Engineer: The target is the ubiquitin-like protein ATG12 from Cryptococcus neoformans: MATTTPPLDRLSPAQAQPAVVVRFKSIGSAPIMKNNVFKATAGHKFQAVIMFLRQQLGMKKEDSLFTYINAAFAPAPDDTVGSLYKSFGTEGHLIVNYSNTQAWG

The starting binder is an antibody Fv: VH: EVTLKESGPALVKPTQTLTLTCTFSGFSANDIEFQVGWIRQPPGKALEWLANIGANDWKYYNPSLKNRLTISKDTSKNQVVLTMTNMDPVDTATYYCARFNFSGIYVWGQGTMVTVSS VL: DIQMTQSPSSLSASVGDRVTITCLASEDIDNKLAWYQQKPGKAPKLLIYAADTLQSGVPSRFSGSGSGTDYTLTISSLQPEDFATYYCQQNDDNSDTFGGGTKVEIK

The predicted pose of the binder on its target:
């Protein structure tokens, strides 16, 4: 569950923030998003990505959402988007897979 | 710097459709945290939320006004547009556009006064 | 839809007074509550979010508290610039609902 307040951090709304390009990819029966490329603030936590996906998918609080980078790495909500991009980014994108069902290994 | 500015007519006749444009800068409509919306305030009365639009064209409307409201955005122009049909004198208010996040409404436009009268 | 009941609708107070304003939500909103200050002719200004977290640049005499359905804004020592109308707002259910407002006037 979320351990921090990702989009509620006290960042100044007047200051521009570095952005990471995030590409979303549905896995299995998860709904395909019409537009799947977005920007995310590098200094924010991955929880912001999780909250965005839950909102886009119309998920209730009790519904499960699974997110992975590459084949099987599940980001922690506390990881920053920038650190994930630095570690896993490719050709200018951080690719985030999402699924309604747990990974299969 | 984040800014939002409302534009539209100052005077609208009853039954006409109001169209308001919010032009924003300093943030991207393609950011996952993008959310811009409209709030109105009749003179001397409380704030009333109207509608929001998010990054992936995700929209919310005030249920009591949903049949009269349409919100849209033009990402290339950094604009959010609100349309409200069948205007009535009771709709006379200052209309604000604002930037929302999960914690609240943290940047407001200056507001634009719309008077509905014959 | 979550309904917000704000009380009182108005109050009179003197500089230096402790002022308390309450909001009651029709259901648990999980601390997803914000407080705004509005002065005449101006857009509202965010004071507090997440029930108890002070927005940047807001004086420490403002504080928020509460949980579940009951929330409170406190001004510990009222200043001349604090005479304004205050609004609470829930943002838990994607339909952002405001309270009716509390006008704080000079006694």
């Amino acid at each position: 569950m979320a351990t921090t307040t990702p989009p509620l951090d006290r960042l100044s709304p007047a200051q521009a923030q570095p952005a990471v390009v995030v590409r979303f990819k549905s896995i299995g029966s998860a709904p395909i998003m019409k537009n799947n490329v977005f920007k995310a603030t590098a200094g924010h936590k991955f929880q912001a990505v999780i909250m965005f996906l839950r909102q886009q998918l119309g998920m209730k609080k009790e519904d499960s959402l699974f997110t992975y980078i590459n084949a099987a790495f599940a980001p922690a909500p506390d990881d920053t988007v920038g650190s994930l991009y630095k570690s896993f980014g490719t050709e200018g994108h951080l690719i985030v897979n999402y699924s309604n069902t747990q990974a299969w290994g | 710097e984040v800014t939002l500015k409302e534009s539209g007519p100052a005077l609208v006749k009853p039954t006409q459709t109001l169209t308001l444009t919010c032009t924003f800068s300093g943030f991207s409509a393609n950011d996952i945290e993008f959310q811009v919306g409209w709030i109105r305030q009749p003179p001397g009365k409380a704030l009333e939320w109207l509608a929001n639009i998010g990054a992936n064209d995700w929209k919310y409307y005030n249920p009591s006004l949903k049949n009269r409201l349409t919100i849209s955005k033009d990402t290339s122009k950094n604009q959010v547009v609100l349309t409200m049909t069948n205007m009535d004198p009771v709709d006379t208010a200052t209309y604000y556009c604002a930037r929302f996040n999960f914690s609240g409404i943290y940047v407001w436009g200056q507001g634009t006064m719309v008077t509905v009268s014959s | 839809d979550i309904q917000m009941t704000q009380s009182p609708s108005s109050l009179s107070a003197s500089v230096g007074d402790r002022v308390t304003i309450t909001c009651l939500a029709s259901e648990d909103i999980d601390n997803k509550l914000a407080w705004y200050q509005q002065k005449p002719g101006k857009a509202p200004k965010l004071l507090i979010y997440a029930a108890d977290t002070l927005q940047s640049g807001v004086p420490s005499r403002f504080s928020g508290s509460g949980s579940g359905t009951d929330y409170t804004l406190t001004i510990s020592s009222l200043q001349p610039e604090d005479f304004a109308t205050y609004y609470c707002q829930q943002n838990d259910d994607n339909s952002d609902t405001f309270g009716g407002g509390t006008k704080v006037e000079i006694k």

What does the site look like?

Analyst: All structures and outcomes here are predictions, plausible but not verified by measurement. Numbering is sequential along each chain, with H: and L: marking the binder's heavy and light chains, and target residues left unprefixed.

The site spans strand residues F24, F38, K39 and A40 and a helical face from A48 to Q56. In CDR-H1, H:I32 sits in a hydrophobic patch between them, H:N30 and H:I32 form backbone hydrogen bonds with K39, and H:E33 hydrogen-bonds to H44. CDR-H2 meets F38, Q55 and Q56, CDR-H3 touches M51, and the light chain reaches L8 and K61.

Engineer: For the first step, characterise the effect of H:I32L on binding.

Analyst: Unfavourable: predicted binding suffers. The isoleucine nestles among F24, F38, A40, A48, V49 and F52, while the leucine variant has no reliable placement on the target. Leucine is the same size but branches farther from the backbone, so shape probably matters here. Isoleucine stays.

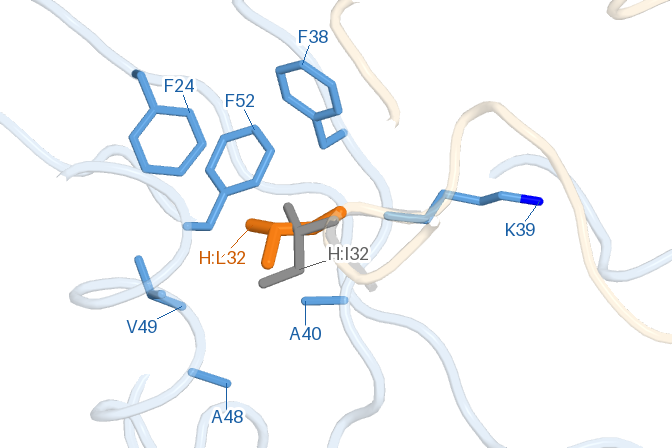
H:I32L, with the old side chain gray, the new one orange, and target residues including F24, F38 and F52 blue. These views use one predicted model apiece and draw its polar contacts as dashes; the description keeps to bonds found in a majority of the models.

Engineer: Does L:Y49I give better affinity than the best design so far?

Analyst: No, predicted affinity is about equal, so it is not kept. This framework tyrosine rests against L8. In a shifted pose, isoleucine meets T5 instead, and H:E1 and H:V2 reach R10. These contacts near the target's N-terminus seem to be an even trade.

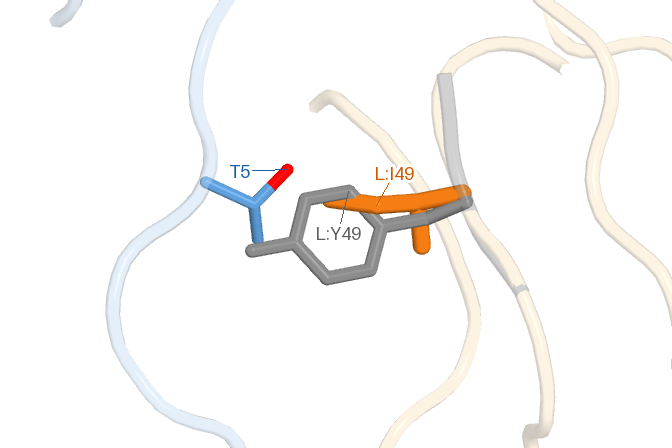
L:Y49I beside target T5, with the old binder overlaid on the new pose.

Engineer: Is the L:A50L variant worth pursuing for binding?

Analyst: No, it is predicted to bind worse. This CDR-L2 alanine has no consistent target contact, and with leucine the binding pose becomes uncertain. The extra bulk may be hard to accommodate, but the contacts do not establish that.

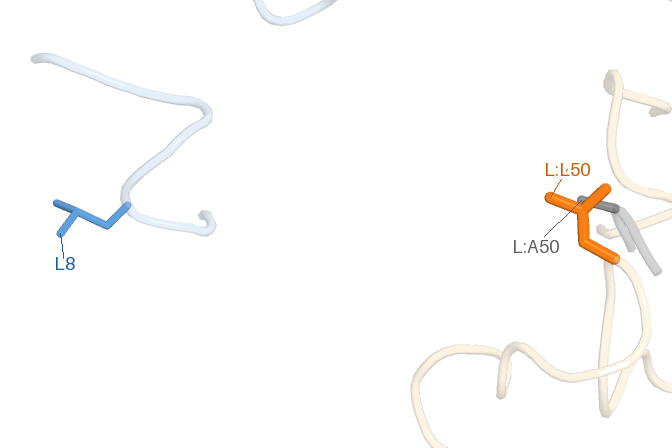
L:A50L with target L8.

Engineer: What are H:N56Y and L:N94H together likely to do to binding?

Analyst: Likely diminish it, so both are dropped. H:N56 in CDR-H2 lies against F38 and hydrogen-bonds to Q56, while L:N94 in CDR-L3 has no regular partner. The variant cannot be placed with confidence. Tyrosine might crowd the site, though either substitution could be responsible.

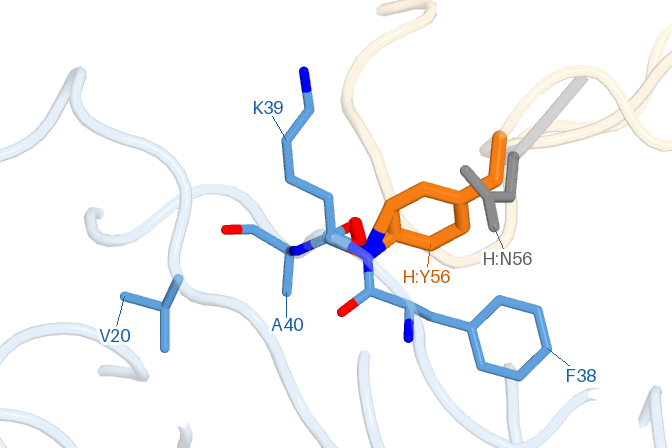
H:N56Y with target V20, F38, K39 and A40, the old binder overlaid on the new pose.

Engineer: Characterise the effect of H:N56G with L:K32Y.

Analyst: Unfavourable: modelled binding suffers, and the starting design stands. Glycine removes the side chain that meets F38 and Q56, and tyrosine removes a CDR-L1 positive charge close to K61. Easing that repulsion sounds helpful, but the pair yields no dependable pose, and their effects cannot be separated.

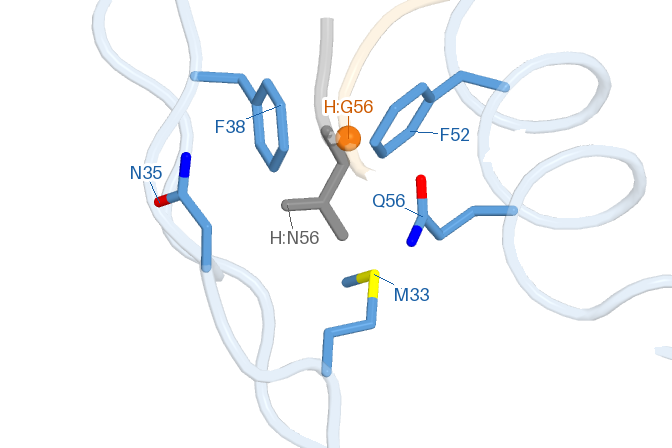
H:N56G with target residues including F38, F52 and Q56.

Engineer: Does H:I32V improve affinity?

Analyst: No, computed affinity is about equal, so isoleucine remains. Valine keeps F38, A40, F52 and the backbone bond to K39, but no longer reaches F24, A48 or V49. The binder shifts, and new contacts, including a hydrogen bond from H:W58 to the Q56 backbone, may compensate.

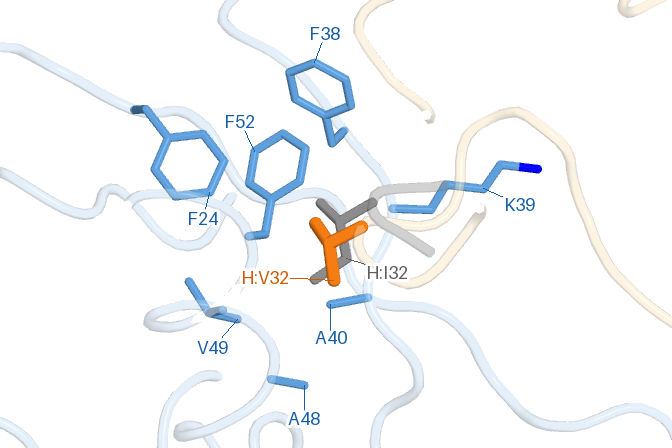
H:I32V among target residues including F38, A40 and F52.

Engineer: Is L:K32Y with L:D96R worth pursuing?

Analyst: Yes, it is predicted to bind far better and becomes the best design so far. The lysine near K61 gives way to a tyrosine that grazes M51, and in the altered pose the H:A55 backbone hydrogen-bonds to Q56. Neither L:D96 nor L:R96 contacts the target consistently. Relief of charge repulsion is plausible, as is an indirect effect of the arginine, but neither substitution can take the credit alone.

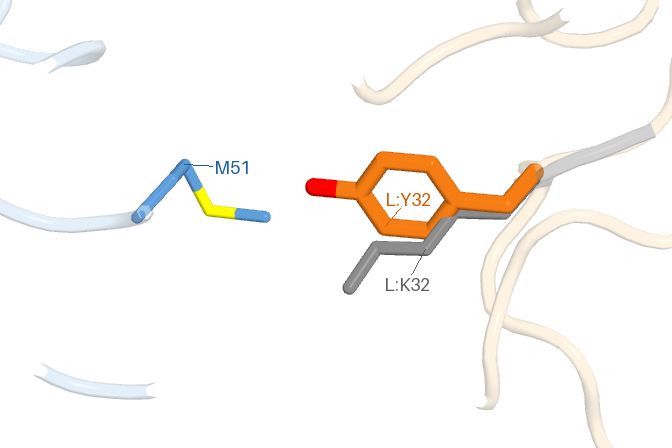
L:K32Y beside target M51, with the old binder overlaid on the new pose.

Engineer: What's H:I32V likely to do on this background?

Analyst: Likely diminish binding greatly, so it is rejected. Isoleucine here contacts F38, A40, A48, V49 and F52, and with valine no convincing pose emerges. The starting design tolerates the same substitution, which suggests that this arrangement depends more on filling the patch.

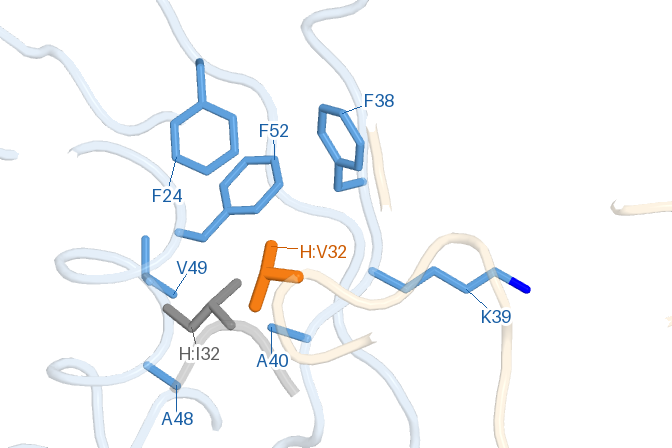
H:I32V with target residues including F38, A48, V49 and F52.

Engineer: Characterise the effect of L:D92Y.

Analyst: Strongly unfavourable: predicted binding suffers badly, and aspartate stays. L:D92 in CDR-L3 lies against K61 and forms a salt bridge with it. Tyrosine is bulky and neutral, and the variant's placement is unresolved. Losing the charge pair is a likely cause.

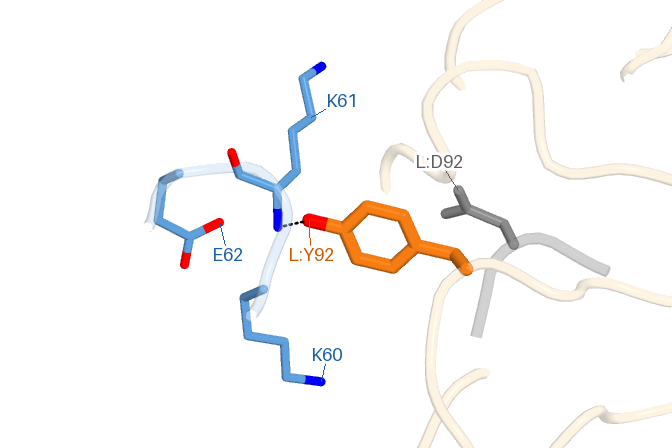
L:D92Y with target K60, K61 and E62.

Engineer: Does H:W58N give better affinity than the best design so far?

Analyst: Yes, better predicted affinity, and it is carried forward. The CDR-H2 tryptophan leans on Q55, whereas asparagine only brushes Q55 and Q56. As the binder moves, H:A55 loses its bond to Q56, but H:Q35 hydrogen-bonds to Q55, H:Y60 meets Q55, and H:F102 reaches F52. The smaller residue may let its neighbours settle against the helix.

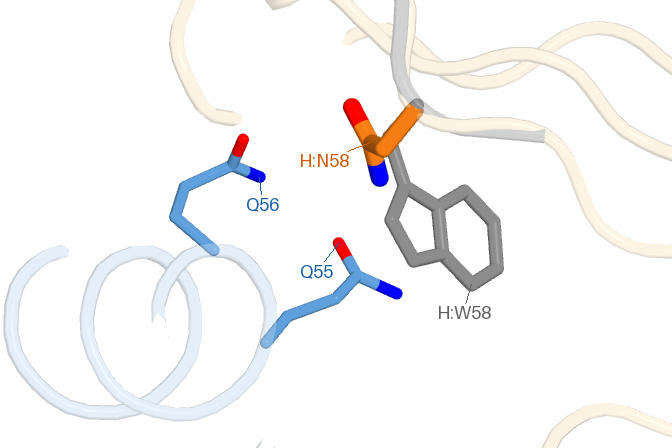
H:W58N beside target Q55 and Q56, with the old binder overlaid on the new pose.

Engineer: Is H:N101T worth pursuing?

Analyst: Not for binding, which is expected to stay about the same. The CDR-H3 asparagine has no stable contact. In a shifted pose, threonine and H:S103 hydrogen-bond to D9, and H:Y106 meets L11. Those bonds may do little more than replace bonds to water.

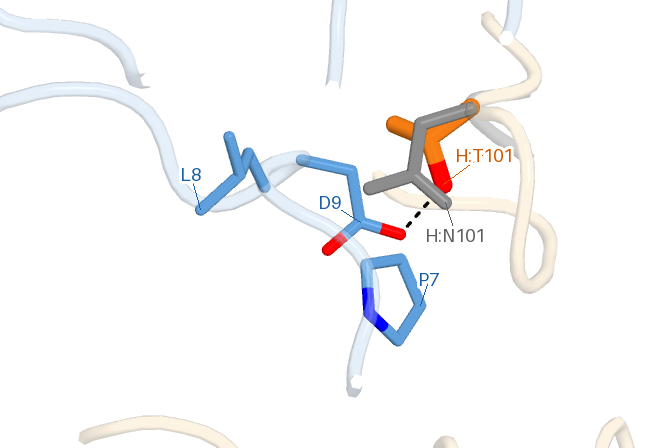
H:N101T with target P7, L8 and D9.

Engineer: What are H:N30D and H:F102P together likely to do?

Analyst: Likely diminish binding, so neither is kept. Aspartate preserves the backbone bond to K39. Proline keeps the phenylalanine's contact with M51 but loses F52. The bond from H:Q35 to Q55 and a salt bridge from L:D30 to K61 also go, although H:Y60 gains a bond to Q55. Lost aromatic packing may contribute, but this step does not isolate it.

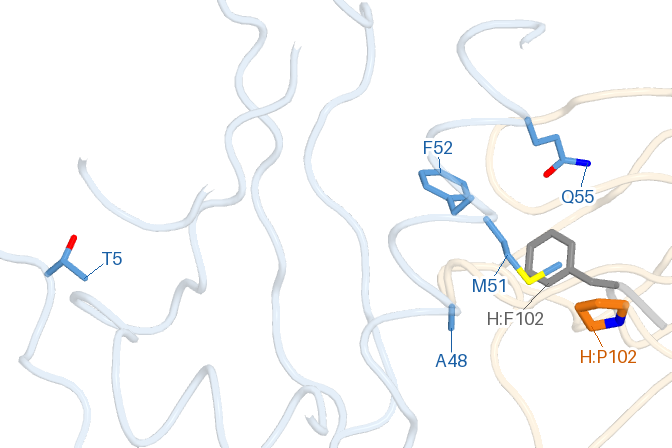
H:F102P with target residues including M51, F52 and Q55.

Engineer: Characterise the effect of H:E33L.

Analyst: Very unfavourable: computed binding falls sharply, and glutamate stays. Leucine still touches H44 and A48 and adds D9, but cannot make the hydrogen bond to H44. The pose changes, separating H:I32 from A48 and H:A55 from F38, and new hydrogen bonds elsewhere do not make up for it. The glutamate appears to help hold CDR-H1 in position.

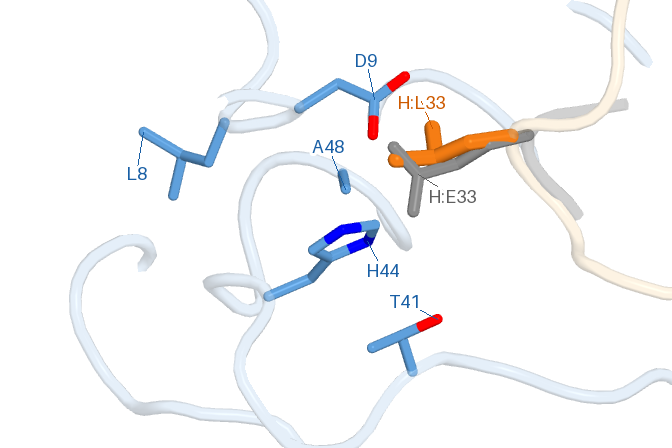
H:E33L with target residues including D9, H44 and A48.

Engineer: Does H:D31Q improve affinity?

Analyst: No, predicted affinity is poorer, so it is set aside. This CDR-H1 aspartate only skims K39, A40 and T41. Glutamine hydrogen-bonds to T41, but the accompanying shift takes H:E33 off A48 and H:F102 off F52, and breaks the bond from H:Q35 to Q55. The gain on the strand seems to come at the helix's expense.

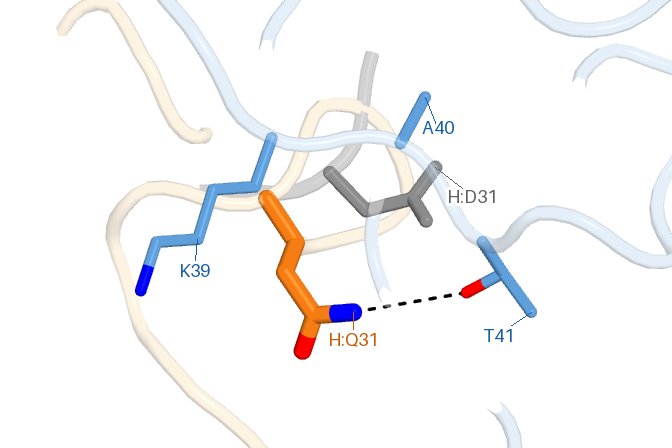
H:D31Q with target K39, A40 and T41.

Engineer: Is H:N101I worth pursuing?

Analyst: No, it is modelled to bind worse. Unlike asparagine, isoleucine engages R10 and L11, and H:E33 and H:F102 also meet R10. Meanwhile H:F102 trades F52 for Q55, and H:Q35 and H:Y60 lose their hold on Q55. The binder may be drawn toward the N-terminal stretch and out of a better fit.

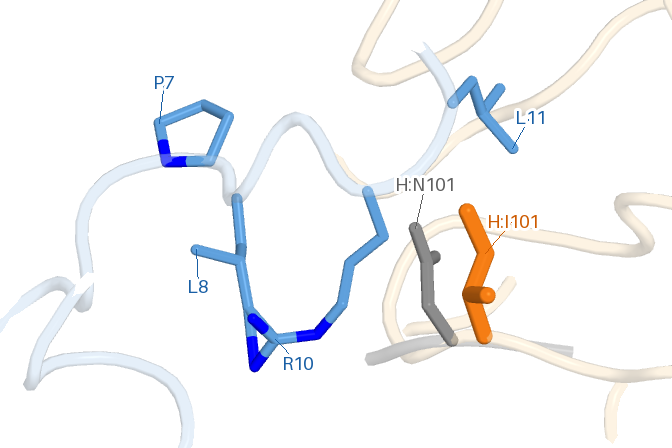
H:N101I with target P7, L8, R10 and L11.

Engineer: What's H:S103I likely to do to binding?

Analyst: Likely nothing, so serine stays. This CDR-H3 serine lightly touches P7, while isoleucine lies against P6 and L8. Hydrogen bonds also appear from H:N56 to N35 and from H:N58 to Q55. The contacts do not explain why these additions bring no gain.

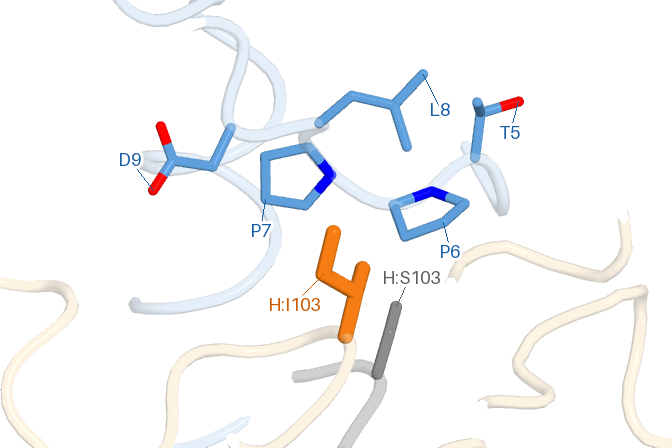
H:S103I with target residues T5 through D9.

Engineer: Characterise the effect of H:N56S combined with H:S103I.

Analyst: Unfavourable: predicted binding suffers, and the pair is dropped. H:S56 retains F38 and a hydrogen bond to Q56 but loses the packing against Q56. H:I103 now meets T5, and H:Q35 and H:Y60 let go of Q55. Since H:S103I alone is neutral, suspicion falls on H:N56S or on the combination.

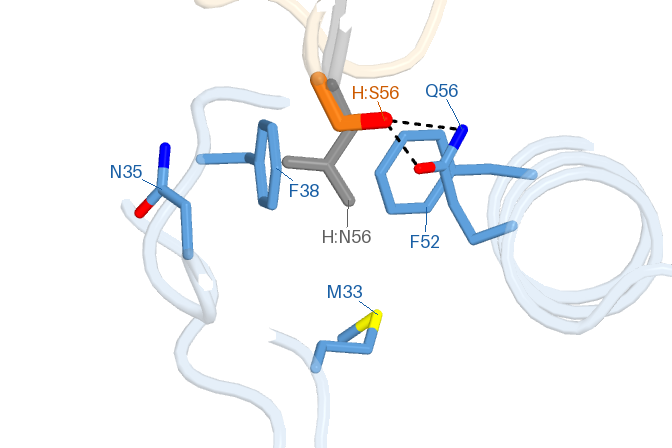
H:N56S with target residues including N35, F38 and Q56.

Engineer: Does L:Y49F give better affinity?

Analyst: No, expected affinity is about equal, and tyrosine is retained. In this background the tyrosine has no persistent contact. Phenylalanine lies against D9, R10 and L11, while H:Q35 loses its bond to Q55. Extra contact with this stretch again brings no net benefit.

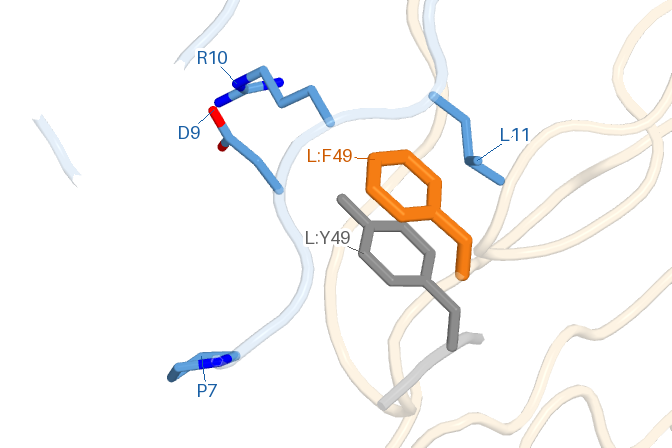
L:Y49F with target P7, D9, R10 and L11.

Engineer: Is H:N56G by itself worth pursuing on the best design so far?

Analyst: Yes, it is predicted to bind slightly better, and it is kept. Glycine gives up the asparagine's packing against F38 and Q56 but hydrogen-bonds to Q56 through its backbone. The pose adjusts, with H:F102 reaching Q55 as H:Y60 leaves it, and L:Y32 bonding to the T3 backbone. Glycine's flexibility may permit that fit. Its earlier pairing with L:K32Y, which fares worse, lacks L:D96R and H:W58N, so the benefit seems to depend on context.

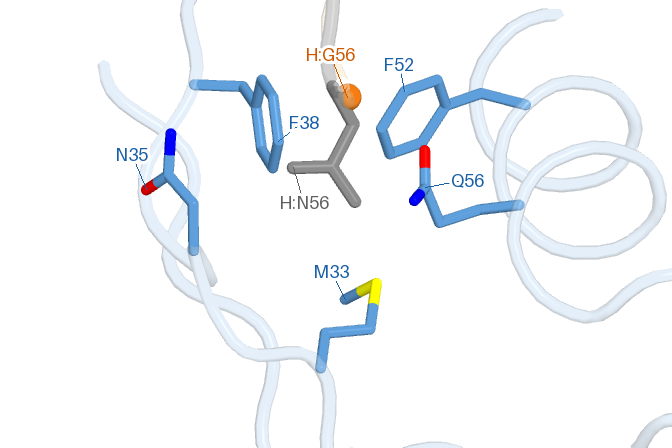
H:N56G with target M33, N35, F38, F52 and Q56.

Engineer: Which design ranks best overall?

Analyst: The one carrying H:N56G, H:W58N, L:K32Y and L:D96R: VH: EVTLKESGPALVKPTQTLTLTCTFSGFSANDIEFQVGWIRQPPGKALEWLANIGAGDNKYYNPSLKNRLTISKDTSKNQVVLTMTNMDPVDTATYYCARFNFSGIYVWGQGTMVTVSS VL: DIQMTQSPSSLSASVGDRVTITCLASEDIDNYLAWYQQKPGKAPKLLIYAADTLQSGVPSRFSGSGSGTDYTLTISSLQPEDFATYYCQQNDDNSRTFGGGTKVEIK

It is predicted to bind far better than the start, with moderate confidence in the modelled interface.

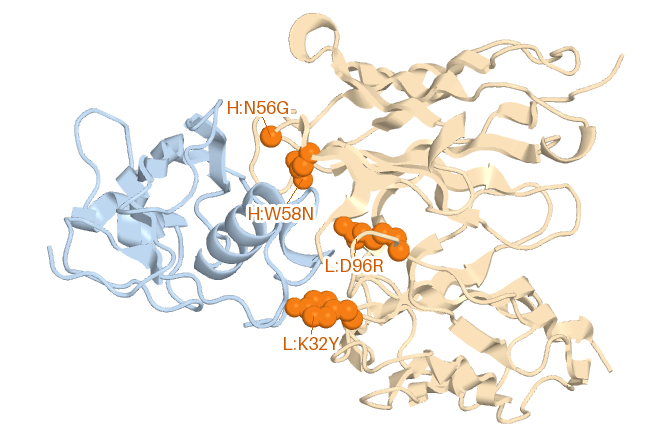
The final complex, with the target pale blue, the binder pale orange, and side chains that differ from the start as orange spheres.

Engineer: What does this target want from a binder?

Analyst: The predictions favour a CDR-H1 anchor: backbone pairing with K39, the branched H:I32 filling the patch around F38 and F52, and a hydrogen-bonding H:E33 facing H44. Along the helix, the best design has aromatic H:F102 against M51 and F52, and polar H:Q35 bonded to Q55. Small residues in CDR-H2 appear to suit that fit, namely H:N58 and, in this background, H:G56.

On the light chain, the predictions favour acidic L:D92 opposite K61, and L:Y32 together with L:R96, with the tyrosine lying against T3 to T5 and M51.

They argue against reshaping H:I32, or replacing H:E33 or L:D92 with hydrophobic side chains. Added contacts from L8 to L11 bring no predicted gain, and several poorer variants pick up peripheral contacts while giving up those on the helix.